The binder covers a patch of a SPOR domain-containing protein from Methylobacteriaceae, where strands and adjoining loops present aromatic, aliphatic and charged side chains, with helices at the margins.

Target sequence: MRLYGAGFLLPVFLLAAAGTSAAAPDSGLWIVAGSFRNPDYSNFQTEAVRKASAAVRRCGLAPFNDFSGKFGFAEGYDVVVVGPYRTRVEADAVLRRLKPCVPDAFLKPGRYLGE

Starting binder, a nanobody (VHH): QVQLVESGGALVQPGGSLRLSCAASGFTVSSANMRWYRQAPGKEREWVAAITARDGYITYEDSVKGRFTISRDDARNTVYLQMNSLKPEDTAVYYCAALELVDDGFYGFGEDDYHWGQGTQVTVSS

The predicted pose of the binder on its target:
């Protein structure tokens, strides 16, 4: 990281203090709302992923899908996730909201490593 | 070795009741998502009822709500399906299915991830 001494003795330094948003946007508690075996690393199980994503949206939540390994989960799955969430209390509330649409959904800590 | 053995299927008249059992071995039913499926002649296998690992969250397919009840007996390592007010359209082979946790609380829940029993025949006919 390059810091120019230019300047701002930012009050922002105080806002960047670790207390409030410690987790990176791609780290935290994920809700796994779809998990479909793909050990050959073939094309995504497009129909299963689409159905799971639609189920998430029916509960008013925003789905996202990728390979399980990119989240630090067990390898060899296509996953549909919601999150991440920073606290267990928040994540549990979202999971309860999702369960009527996706009964098999579960929480898993993870760090998403990109597209 | 995982095994699921269904029992209790029979011929019954419309309006009757049956209780199906799914005895599990090789894993603990409370640590798996447990489901009942059914397959009528000439039709695709369809989901009927489910109870999730640990928290025991229960769901039903709409056509069986209020008539069927899934339950889990951890002491007997067995899952049940109580079927009341049976109709001819409930005629099918009923399958128990189990999805074990894989790694550190993770599991897959596509159709290929389930262990299946052999099935038990339910026939609703006069």
């Amino acid at each position: 990281m390059r810091l120019y001494g230019a300047g701002f003795l930012l009050p922002v330094f105080l806002l960047a203090a670790a207390g409030t948003s410690a987790a990176a946007p791609d780290s935290g508690l994920w809700i796994v709302a779809g998990s479909f075996r793909n050990p050959d690393y073939s094309n995504f199980q497009t129909e299963a992923v689409r159905k799971a994503s639609a189920a998430v949206r029916r509960c008013g939540l925003a789905p996202f899908n990728d390979f399980s390994g990119k989240f630090g989960f067990a390898e060899g799955y296509d996953v549909v996730v919601v999150g991440p969430y920073r606290t267990r209390v928040e994540a549990d509330a979202v999971l309860r909201r999702l369960k009527p649409c996706v009964p098999d959904a579960f929480l898993k800590p993870g760090r998403y490593l990109g597209e | 070795q995982v095994q699921l053995v269904e029992s209790g299927g029979a011929l019954v008249q419309p309006g009757g009741s049956l209780r199906l059992s799914c005895a599990a071995s090789g894993f603990t039913v409370s640590s798996a998502n447990m489901r009942w499926y059914r397959q009528a002649p000439g039709k695709e296998r369809e989901w009927v009822a489910a109870i999730t690992a640990r928290d025991g969250y229960i769901t039903y397919e709409d056509s069986v709500k209020g008539r069927f009840t899934i339950s889990r007996d951890d002491a007997r390592n067995t899952v049940y399906l109580q079927m009341n007010s049976l109709k001819p359209e409930d005629t099918a082979v009923y399958y128990c299915a189990a999805l074990e946790l894989v790694d550190d609380g993770f599991y897959g829940f596509g159709e290929d991830d389930y262990h299946w029993g052999q099935g038990t025949q339910v026939t609703v006919s006069s």

All structures and binding effects here are model predictions, and experiments might show something different. Numbering is sequential along each chain and follows no antibody scheme. Mutations always refer to the binder, and each round starts from the best design so far, the parent sequence.

In round 1, our model estimates that T59A+D104Y diminishes binding. In the parent sequence, CDR2 residue T59 rests against target P103, while CDR3 residue D104 forms a salt bridge and a backbone hydrogen bond with target K108. The variant has no reliable pose. Losing the charge pair is a plausible cost, but the two mutations cannot be separated.

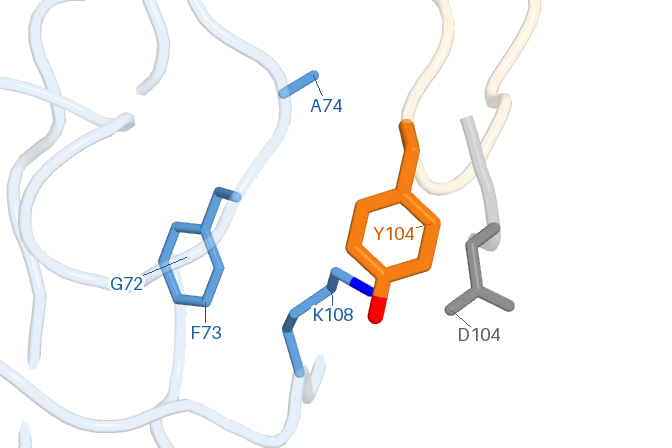
D104Y overlaid on the parent pose near target F73, A74 and K108, with the old side chain gray, the new one orange and target residues blue. Dashes in these pictures mark polar contacts in a single prediction; the text counts only contacts that most of the models share.

Round 2 tests D104Y+Y107D, and the predicted effect is detrimental. Binder Y107, in CDR3, normally lies against target D104 and F106 and hydrogen bonds to the backbone of the former. The variant cannot be placed with confidence, but it puts a carboxylate where an acidic target residue would likely repel it, and again removes the charged partner of target K108.

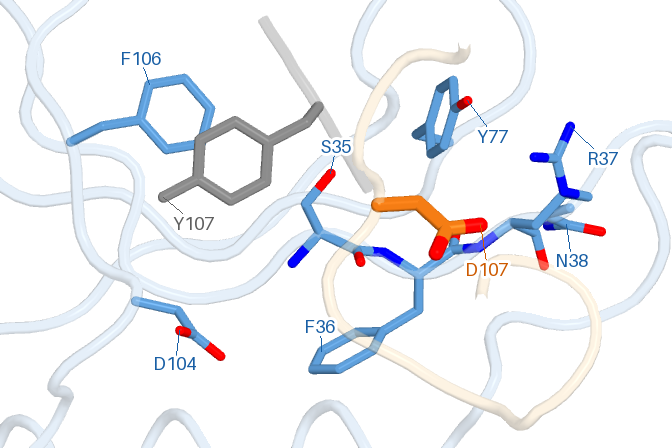
Y107D overlaid on the parent pose near target S35, D104 and F106.

In round 3, the F106R variant is predicted to bind more weakly than the parent sequence. Binder F106, in CDR3, sits in a largely hydrophobic pocket that includes target V32, F73, A74, Y77, V79 and F106. No dependable pose emerges for arginine, whose charge is probably costly to bury there.

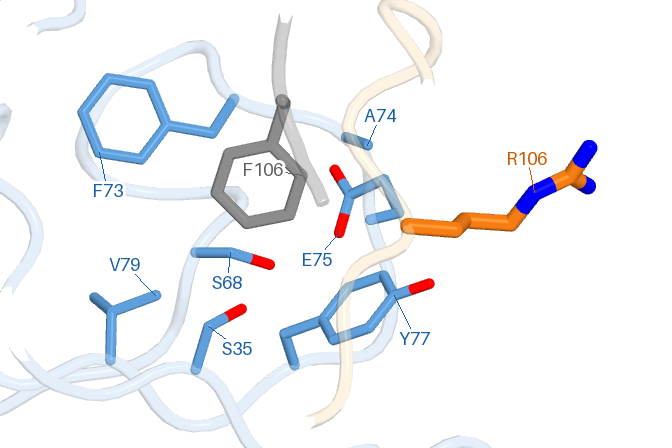
F106R overlaid on the parent pose near target F73, Y77 and V79.

Under N33G+G105V in round 4, computed affinity moves downward. CDR1 residue N33 hydrogen bonds to target D104, and CDR3 residue G105 only grazes target F106. Glycine removes the bonding amide and valine may restrict the loop, but without a trustworthy pose neither explanation is established.

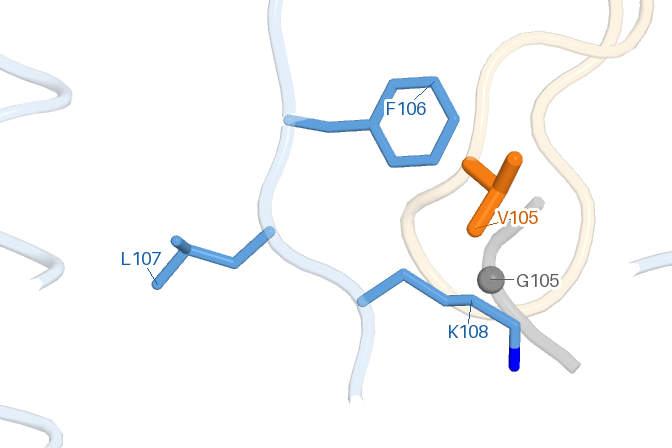
G105V overlaid on the parent pose near target F106, L107 and K108.

In round 5, our model estimates that F106D weakens binding. The ring that fills the hydrophobic pocket gives way to a short carboxylate, and the binder's placement becomes uncertain. Since both charges fare poorly, this site appears to prefer a nonpolar occupant.

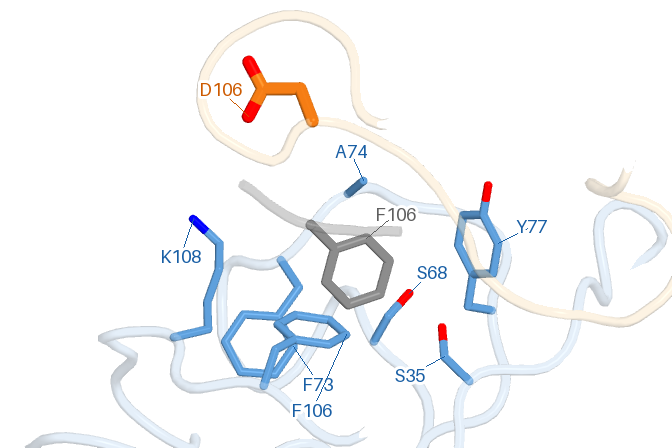
F106D overlaid on the parent pose near target F73, Y77 and F106.

Round 6 evaluates Y57F+D113E, and the computed verdict is unfavorable. CDR2 residue Y57 leans on target K99 and P103, and CDR3 residue D113 forms a salt bridge with target R37. Removing a hydroxyl and lengthening an acid are conservative changes, yet the variant has no reliable pose, and the contacts do not explain why.

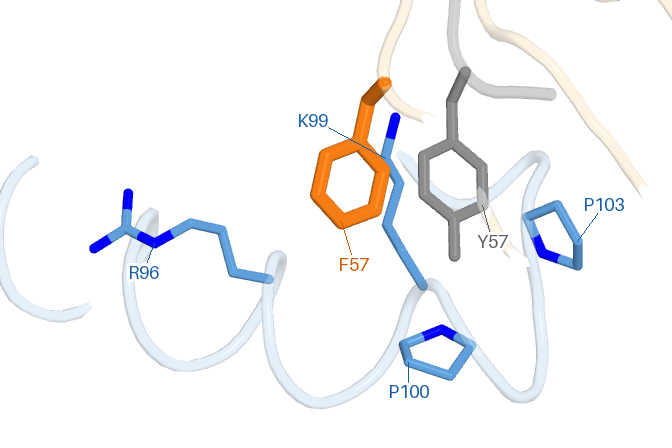
Y57F with target R96, K99, P100 and P103.

Versus the parent sequence, the G105F variant of round 7 is expected to be the weaker binder. Glycine makes only glancing contact with target F106, and the variant's pose is unresolved. As with valine earlier, a side chain here may crowd the interface or disturb a backbone conformation that glycine allows. The starting design remains the parent sequence.

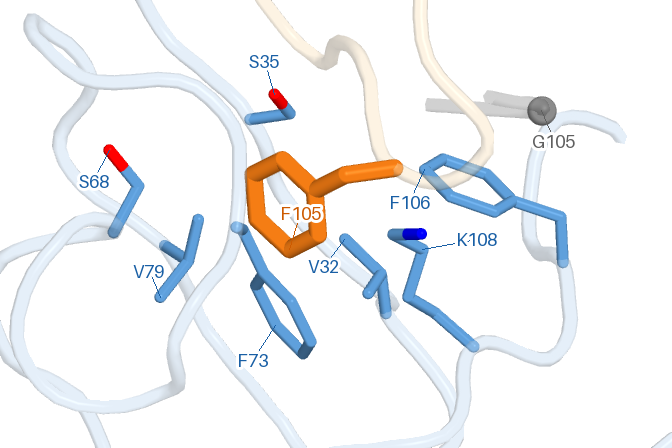
G105F overlaid on the parent pose near target F73, F106 and K108.

Under D112E in round 8, predicted affinity moves upward. CDR3 residue D112 has no stable target contact, whereas the longer glutamate reaches target R37 and lies against it. Bringing an acid nearer this basic side chain may outweigh the accompanying loss of contact between binder F106 and target K108. D112E is carried forward.

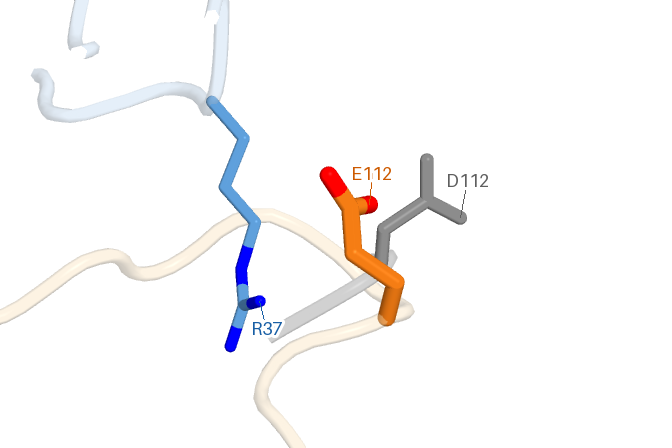
D112E with target R37.

In round 9, our model estimates that T52N+Y114F boosts binding. In CDR2, T52 only brushes target K99 and P103, while N52 hydrogen bonds to the P103 backbone. In CDR3, F114 gives up the tyrosine's hydrogen bond to target D104 and retains little contact. The new bond may drive the gain, although neither mutation is tested alone. Both join the parent sequence.

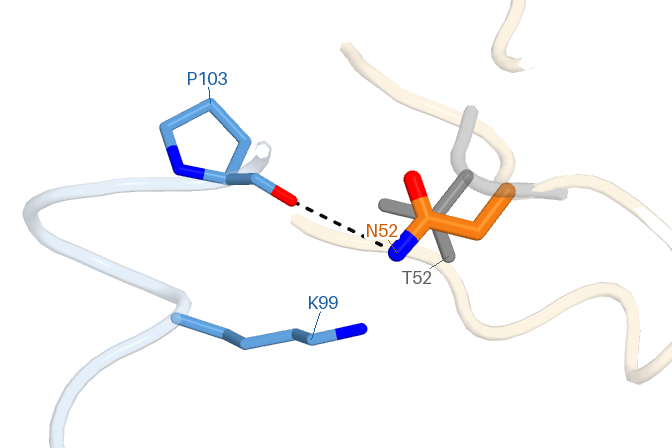
T52N with target K99 and P103.

Round 10 tests N33S, and the predicted effect is strongly detrimental. The asparagine's hydrogen bond to target D104 disappears, and serine, probably too short to reach, finds no lasting contact. Binder R35 gains packing against target D104, evidently without making up the loss.

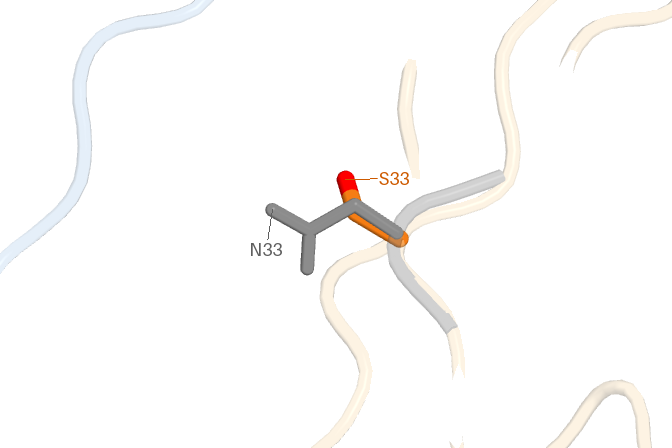
N33S, with the parent binder overlaid on the variant's pose.

In round 11, the F109M variant is modelled as a weaker binder than the parent sequence. CDR3 residue F109 spreads over target V32 through S35, D104 and F106. Methionine keeps most of these contacts and the backbone pairing with target S35, but no longer packs against that serine, and binder G110 loses its own backbone bond to it. A flat, rigid ring may hold this segment against the strand better than a flexible chain.

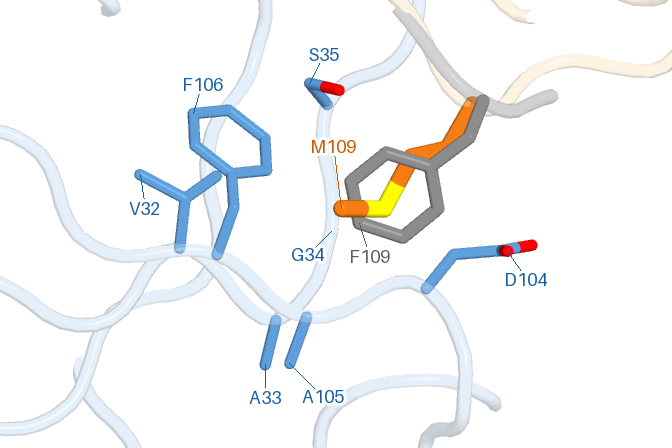
F109M with target V32 through S35, D104 and F106.

Under R35H in round 12, computed affinity rises. This CDR1 position trades a salt bridge with target D104 for a hydrogen bond to it and packing against target P103. Binder N52 also gains a hydrogen bond to target K99, and binder L99 settles against target D104. The more compact histidine seems to permit a closer fit around this target loop. R35H is kept.

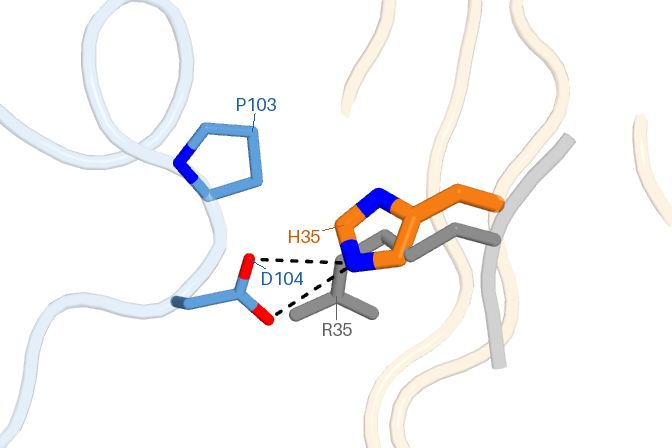
R35H with target P103 and D104.

In round 13, our model estimates that L99T+G108A, both in CDR3, greatly diminishes binding. Threonine largely loses the leucine's contact with target D104, while alanine presses on target Y77, which glycine only skimmed. Binder V102 also reaches that tyrosine, but binder H35 leaves target P103, binder F106 leaves target V32, and binder Y107 loses its bond to the target D104 backbone. The loop appears to shift, and either mutation could be responsible.

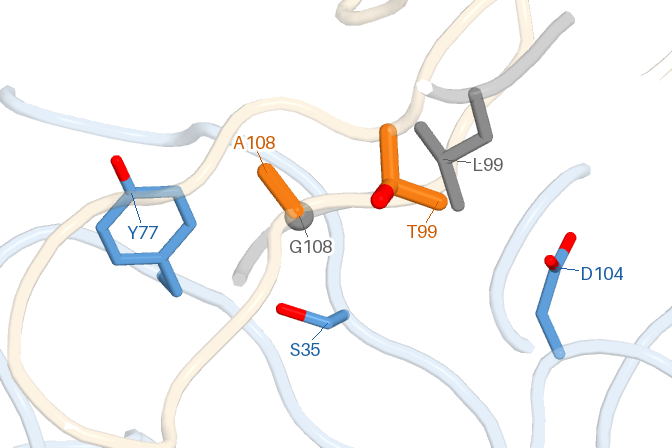
L99T+G108A with target S35, Y77 and D104.

Round 14 evaluates Y57F+D113G, and the computed verdict is strongly unfavorable. F57 preserves the tyrosine's current packing against target R96 and K99, but G113 forfeits the salt bridge to target R37. Binder residues 107 to 109 gain contacts, while binder F106 loses target V32 and F73 and binder H35 loses target P103. The missing salt bridge is the likelier cause, though Y57F is shared with round 6 and cannot be excluded.

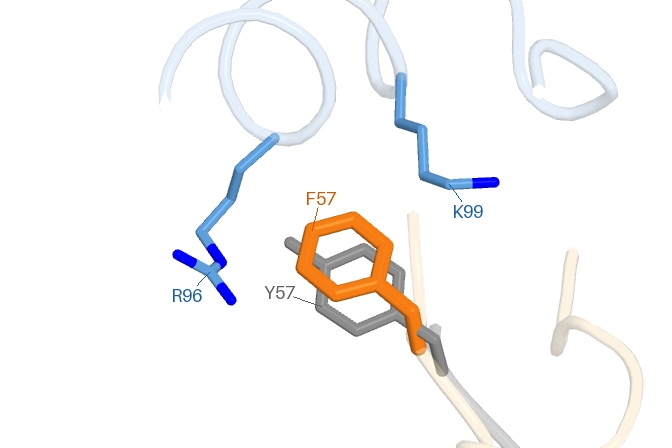
Y57F with target R96 and K99.

Versus the parent sequence, the L99I variant of round 15 is predicted to be the weaker binder. Unlike leucine, isoleucine scarcely reaches target D104. Binder Y107 and E112 gain packing on target D104 and R37 respectively, but binder N52 loses its bond to target P103 and binder F106 loses target V32. Threonine and isoleucine both branch next to the backbone, which may suit this position poorly.

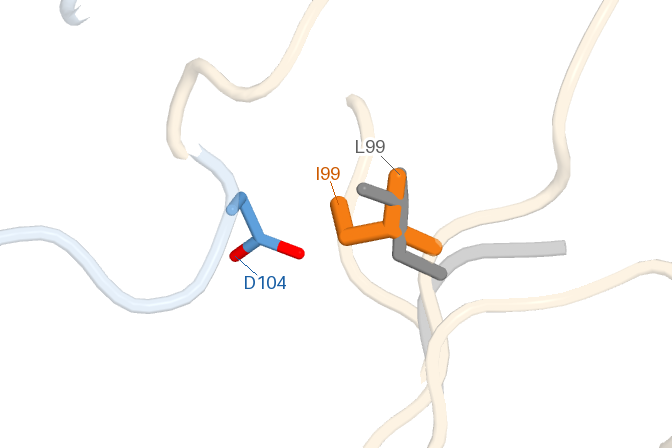
L99I with target D104.

The best design is that of round 12, which carries R35H+T52N+D112E+Y114F. It has a confidently modelled interface and is predicted to bind far better than the starting nanobody.

Final sequence: QVQLVESGGALVQPGGSLRLSCAASGFTVSSANMHWYRQAPGKEREWVAAINARDGYITYEDSVKGRFTISRDDARNTVYLQMNSLKPEDTAVYYCAALELVDDGFYGFGEEDFHWGQGTQVTVSS

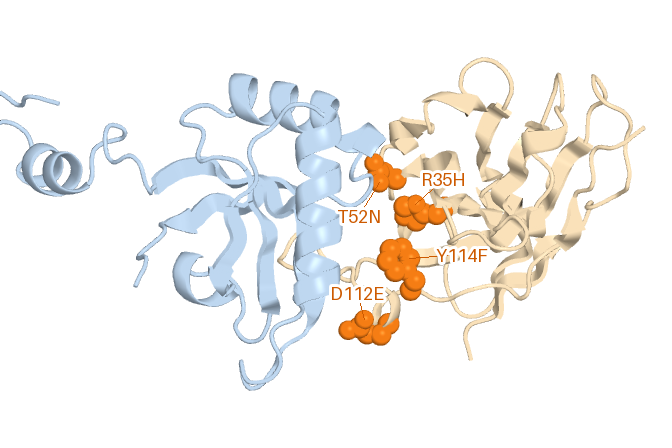
The final complex, with the target pale blue, the binder pale orange and the side chains of R35H+T52N+D112E+Y114F as orange spheres.

Against this target, the predictions favor an aromatic CDR3 core: binder F106 in the hydrophobic pocket, Y107 beside it, and F109 across the strand, where its backbone and that of G110 pair with target S35. Around target P103 and D104, they favor compact hydrogen-bonding side chains at binder N33, H35 and N52, supported by leucine at 99, and the bond from a tyrosine at 114 appears dispensable. Near target R37 they favor acids, with binder D113 supplying the salt bridge and glutamate preferred at 112, although its direct contact does not persist in the final model. Binder W47, Y57 and T59 add packing along target R96 to P103, and binder E44, never varied, pairs with target K51.

The predictions disfavor a charge at binder position 106, methionine at 109, a shorter side chain at 33, bulk at 105 and branching next to the backbone at 99. Replacing binder D104, Y107, G108 or D113 also looks unfavorable, though that evidence comes only from paired mutations.